# Shaping a minibinder to a DUF302 domain-containing protein

A surface that mixes hydrocarbon with charged and polar groups poses a double problem: a binder must cover the greasy parts while replacing the hydrogen bonds that the polar parts made with water. The site considered here, on a DUF302 domain-containing protein from Chloroflexota, was such a surface, spanning a helix, a loop and a neighboring strand.

Target sequence: MTRLHRYLARLQDTILSRQEVETKAIEIFDRSDKIGQTSEFYARLGFYDGSELQVMEKLMIERYILVKPRYVYHYQQADGSLVFRYDNAPHHPEIETYPHHKHIGAQVVAALPPDLSEVLREIDGILYPQR

Starting binder, 64 residues: QDEEEAELRREVRRLERRATSPRSRSMIRLVDQYFRIIQTNSENRELYIYLIRRIIRYLARYLR

Predicted starting complex, target first:
């Protein structure tokens, strides 16, 4: 098992370990056998209130290190309106964490790149507010 | 290897009979998707077999 494959398996485990999440789709494109190409992970995850998380990660190995040059974590309400999105599209050079940023509704704010587990924890806080 | 895949297919069929919830049905659909990928493209067969085995583990625990 390569480092990329172990990471992809860990993404699947993160999703499947959550009993409250409906996995609408997972798509994997492994291009690790082609020099200079990125592999891709896509998922669509449904929640009890009809909200959805859309996941995209582009992955490659650079000098034995797994890097994630592109990602999108897009969380929307059942009606399709945006709740938040983390991504690193290079359109916001004014943001301290450029190219990494977070959309909260119409706002764009600084944010360090998250992993899927962190995004899911944020969604849990929205869906199951304690106290 | 072909025996491993055949064993996994039989295990999935056994679990499928008990998979009545949306979550369990989603896991079955994902396994079926991965088996279709293996049939049409032998590249990364080891990856997909590994991923299937992990789904089966979660599904068996979920249905216990």

All structures and effects described here came from prediction and may not reflect real binding.

The binder met the target mainly through its second and third helices. Each mutant was made from the best design so far, called the baseline, and compared with it. All substitutions were in the binder.

## Y to M at position 62

Changing Y to M at position 62 had no appreciable predicted effect on binding. The tyrosine, near the end of helix 3, had only grazed target Q19, and methionine made no lasting contact, so there was probably little to lose. Y62 was kept.

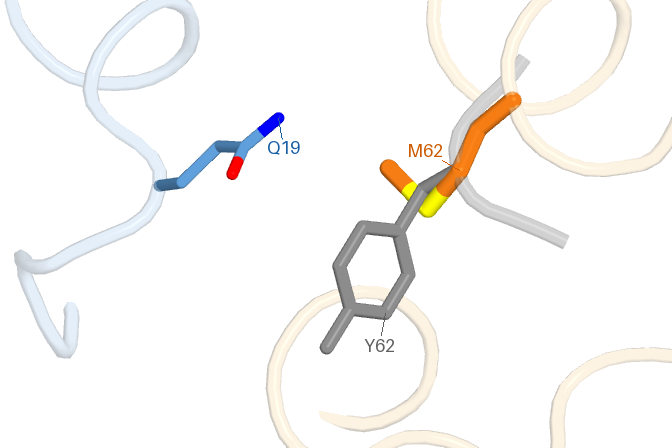
Y to M at position 62 beside target Q19, with the old side chain gray, the new one orange and target residues blue. Only one of the repeated predictions is pictured each time, with dashes for its possible hydrogen bonds; the description keeps to bonds found in a majority of the models.

## I to L at position 55

Predicted affinity was reduced by I to L at position 55. Both isomers rested against target Q12 and L16 from helix 3, but with leucine, binder Y58 lost touch with target S17. Moving the side chain's branch point may have disturbed a close fit between the helices. I55 stayed.

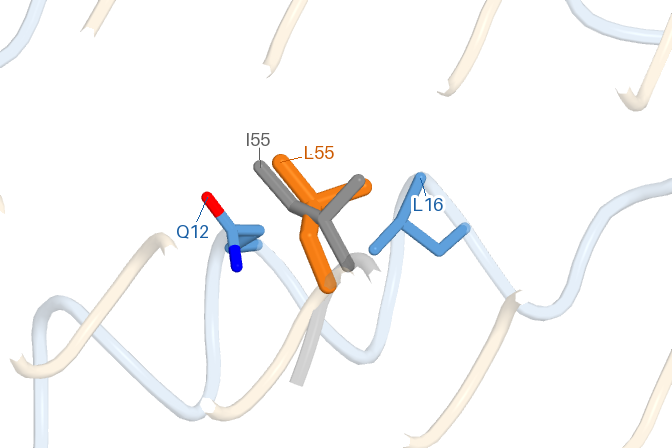
I to L at position 55, with target Q12 and L16.

## Y to H at position 58

With Y changed to H at position 58, the binder was predicted to outperform the baseline. Tyrosine had lain against target D13, L16 and S17. Histidine kept the contact with L16 and S17 and formed a hydrogen bond to D13, suggesting that the smaller ring placed a donor within reach of the carboxylate. H58 was carried forward.

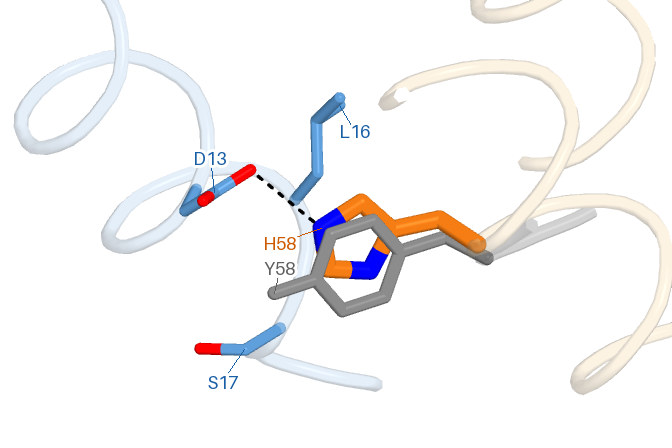
Y to H at position 58, with target D13, L16 and S17.

## R to N at position 54

Substituting R to N at position 54 was computed to be favorable for binding. The arginine in helix 3 had formed a salt bridge with target D13. Asparagine sat against D13 and hydrogen-bonded to both it and target Q12, although binder L47 lost contact with target D30. A short amide bridging neighboring polar groups apparently made up for the lost charge in this setting. N54 joined the baseline.

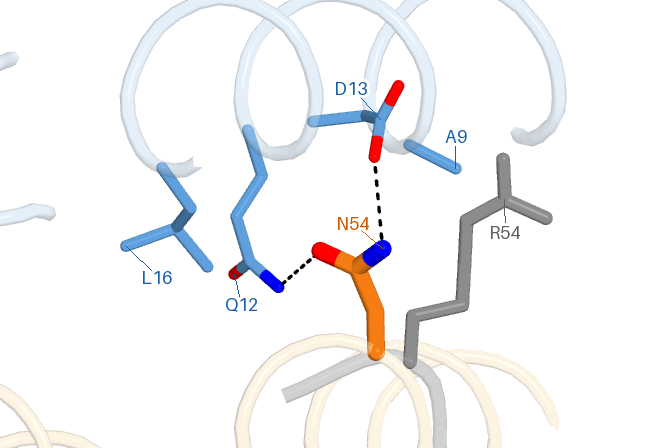
R to N at position 54, with target A9, Q12, D13 and L16.

## I to H at position 55

The mutant with I to H at position 55 fell far below the baseline in predicted binding. It could not be placed reliably on the target, so no new contacts could be read. A flat, polar ring was presumably a poor replacement for the hydrocarbon that had fitted against target Q12 and L16. Isoleucine was retained.

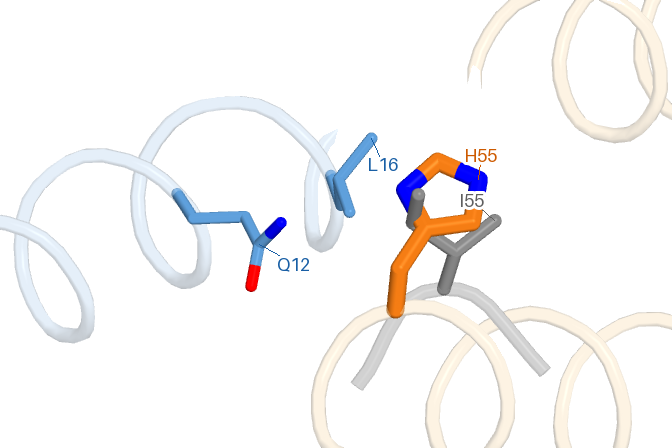
I to H at position 55, with target Q12 and L16.

## L to W at position 51

In the model, L to W at position 51 appeared to impair binding severely. Leucine had nestled against target A9 and Q12, its backbone hydrogen-bonded to Q12. Tryptophan instead met target M1 and H5, and the whole binder shifted, gaining contacts at target E22 and T23 while losing others. The indole was probably too large for the original space, and the substitution was discarded.

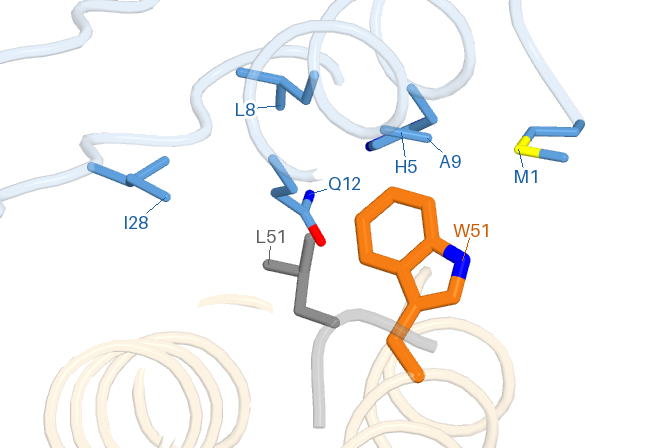
L to W at position 51, with target M1, H5, L8, A9, Q12 and I28.

## Q to K at position 33

The predicted effect of Q to K at position 33 was favorable. From helix 2, glutamine had hydrogen-bonded to the backbone of target I26. Lysine preserved that bond and added a salt bridge to target E27, a likely source of the gain. Binder R23 and S26 also picked up contacts with target V21 and T23, respectively. K33 was adopted.

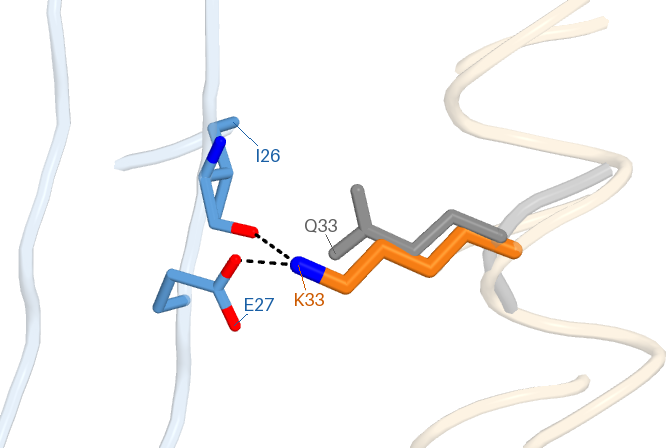
Q to K at position 33, with target I26 and E27.

## Y to F at position 34

Modelled affinity was greatly reduced after Y to F at position 34. Removing the hydroxyl from this helix 2 residue abolished its hydrogen bond to target Q12, and the remaining ring only brushed Q12, I26 and I28. Binder R23 also lost some of its hold on the target loop. The hydroxyl may have helped to seat the helix, and Y34 was kept.

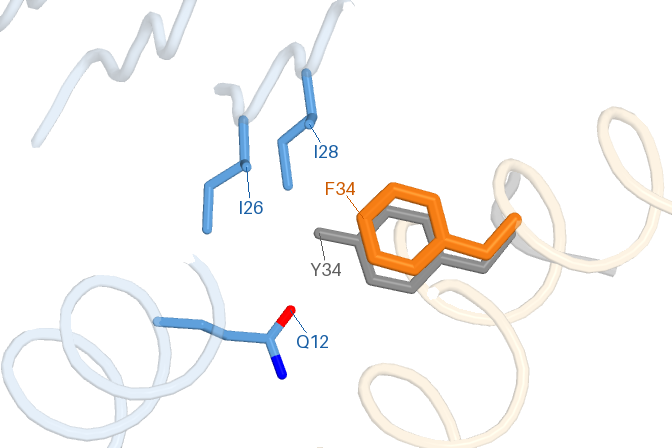
Y to F at position 34, with target Q12, I26 and I28.

## L to N at position 47

With L to N at position 47, the binder was expected to underperform the baseline. Like leucine, asparagine touched target H5 from helix 3, and it added a hydrogen bond there. However, binder K33 lost its bond to the backbone of target I26, and binder R23 lost contacts with target Q19 and V21. The new bond and some extra contact around target I26 and I28 apparently did not compensate. L47 remained.

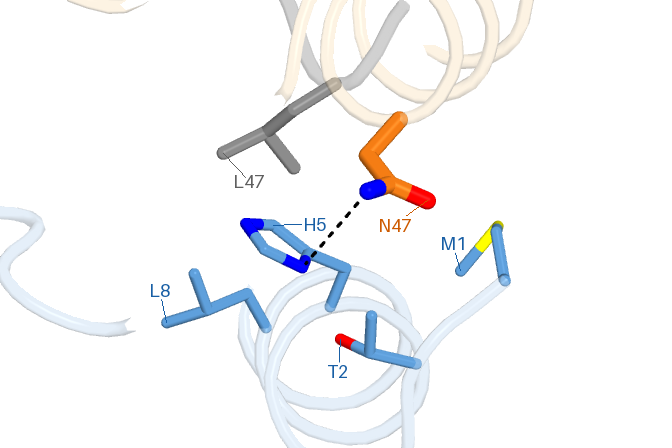
L to N at position 47, with target M1, T2, H5 and L8.

## R to H at position 23

Changing R to H at position 23 was roughly neutral for predicted binding. From helix 2, arginine had hydrogen-bonded to the target backbone at L16, R18, Q19 and V21. Histidine kept the bonds to L16, R18 and V21 and lay against L16 and Q19. New contacts at target E22 and T23 may have offset the loss of binder N54's hydrogen bonds. The baseline kept R23.

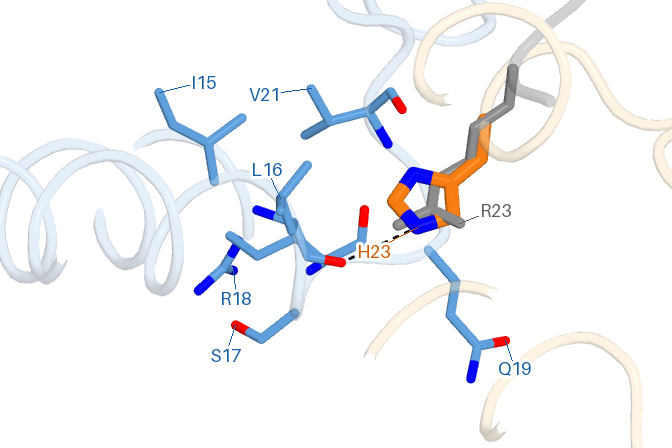
R to H at position 23, with target I15 through Q19 and V21.

## Y to W at position 34

The mutant with Y to W at position 34 was predicted to bind far less well than the baseline. Tryptophan still hydrogen-bonded to target Q12 and added contact with target I26 and I28, but binder N54 lost its bond to Q12 and binder R23 lost part of its grip. Taken with phenylalanine, this suggested that both the size of the ring and its polar group mattered. Tyrosine stayed.

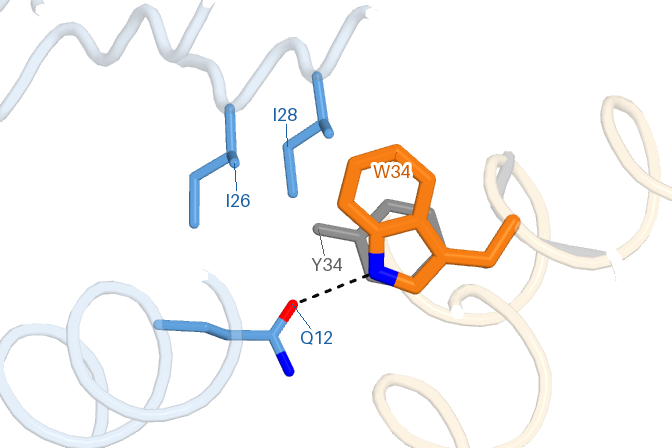
Y to W at position 34, with target Q12, I26 and I28.

## L to M at position 30, Y to E at position 48 and L to Y at position 51

Together, L to M at position 30, Y to E at position 48 and L to Y at position 51 appeared to impair modelled binding greatly. Methionine kept leucine's contact with target I26 and reached T23, while glutamate gave up a faint contact with target I28. Y51 spread across target L8, A9, Q12 and I28 and hydrogen-bonded to D30, but the backbone bond to Q12 disappeared, as did binder K33's bond to target I26.

Crowding at position 51 would agree with the tryptophan result, although no single substitution could be blamed. None was kept.

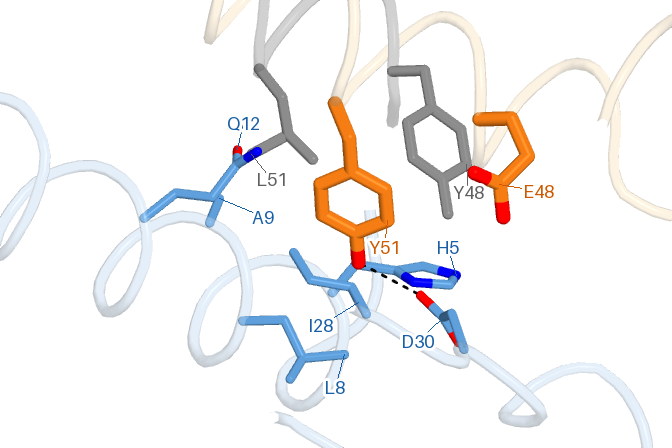
L to Y at position 51 and Y to E at position 48, with target H5, L8, A9, Q12, I28 and D30.

## H to R at position 58

The computed effect of H to R at position 58 was strongly unfavorable. Arginine formed a salt bridge with target D13 and still touched L16 and S17, but histidine's hydrogen bond to the L16 backbone was gone. Binder R23 also lost its bonds to the backbone of target R18, Q19 and V21. The long side chain may have disturbed the fit along this loop, and H58 was retained.

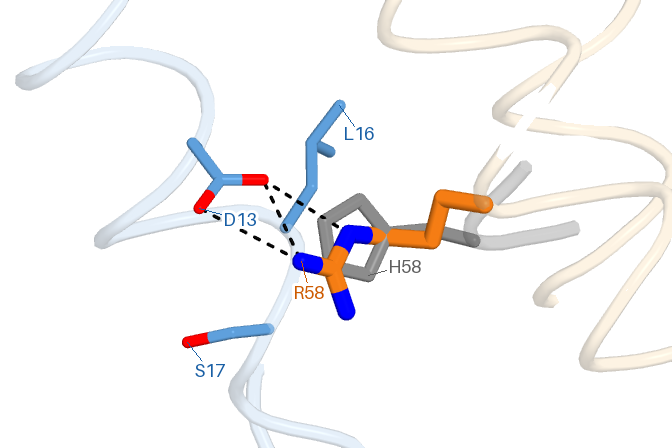
H to R at position 58, with target D13, L16 and S17.

## R to K at position 23

Predicted affinity was essentially unchanged after R to K at position 23. Lysine kept the bonds to the backbone of target R18 and V21 but not those to L16 and Q19, while binder R57 gained a salt bridge with target D13. The loop seemed to accept differently shaped hydrogen-bond donors. The baseline did not change.

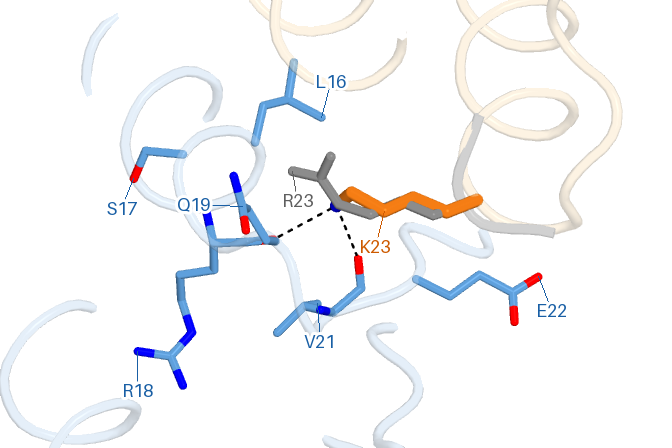
R to K at position 23, with target L16 through Q19, V21 and E22.

## R to H at position 23, S to G at position 26 and N to R at position 54

With R to H at position 23, S to G at position 26 and N to R at position 54, the binder was predicted to outperform the baseline. H23 again bonded to the backbone of target L16, R18 and V21. Glycine, in helix 2, gave up serine's bond to the backbone of target T23, but binder R29 gained one there. R54 traded asparagine's hydrogen bonds for a salt bridge with target D13 and contact with A9.

Histidine alone had been neutral, arginine had earlier been inferior to asparagine, and glycine was never tested separately. The gain could therefore be credited only to the combination, which became the baseline.

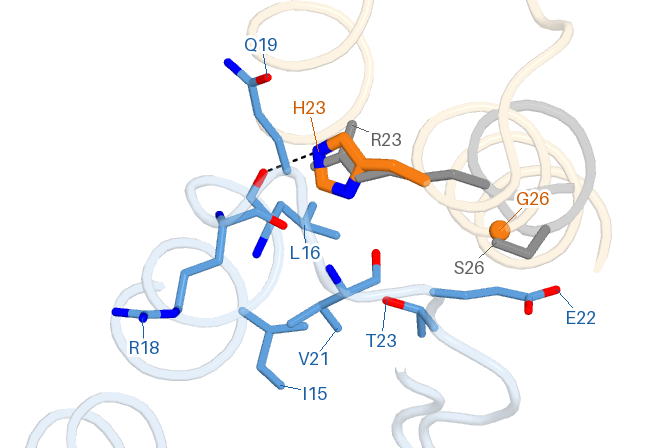
R to H at position 23 and S to G at position 26, with target I15, L16, R18, Q19, V21, E22 and T23.

## H to D at position 23

Substituting H to D at position 23 was predicted to be highly unfavorable for binding. The model found no dependable arrangement for the complex. Arginine, lysine and histidine can all donate hydrogen bonds to backbone carbonyls, whereas a charged aspartate cannot and would probably be repelled by them. H23 was kept.

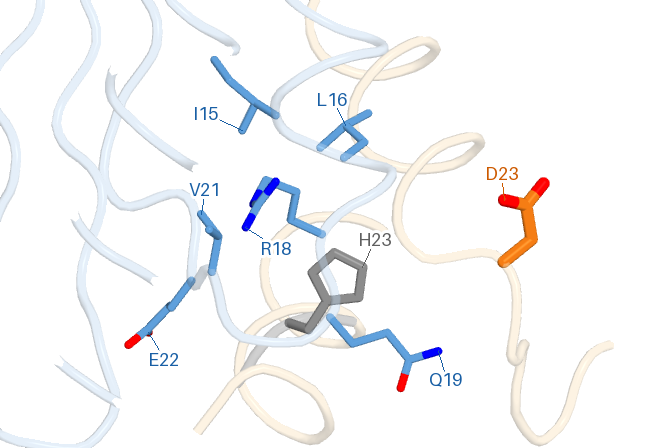
H to D at position 23, with the mutant laid onto the earlier design's pose beside target I15, L16, R18, Q19, V21 and E22.

## What the predictions favored

The best design carried H23, G26, K33 and H58, with position 54 returned to its original arginine. Its interface was modelled with confidence, and its predicted binding was far better than that of the starting design.

Final sequence: QDEEEAELRREVRRLERRATSPHSRGMIRLVDKYFRIIQTNSENRELYIYLIRRIIRHLARYLR

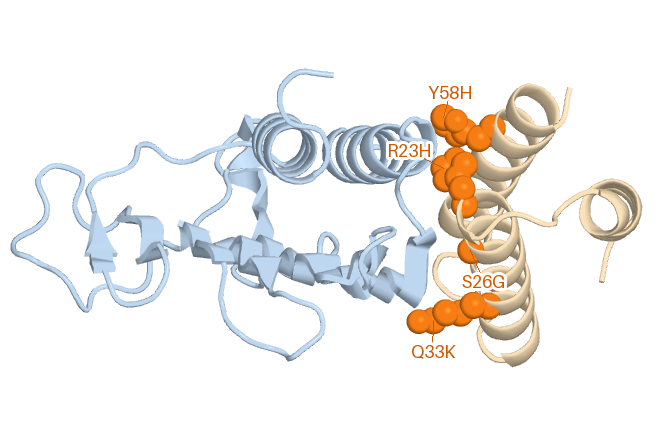
The final complex, with the target pale blue, the binder pale orange and the side chains that differ from the start as orange spheres.

Along the target helix, the predictions favored a close fit from binder L47, L51 and I55, with Y34 hydrogen-bonded to target Q12. Target D13 was best served by histidine at binder position 58, alongside asparagine or arginine at position 54, depending on the surrounding residues. The backbone of the target loop called for a donor at binder position 23, and the strand favored binder K33, which reached both the I26 backbone and E27.

The predictions disfavored an acid at position 23, asparagine at 47, a bulky ring at 51, arginine at 58, and the tested replacements for Y34 and I55. An added hydrogen bond or salt bridge tended to help only when the rest of the interface stayed in place.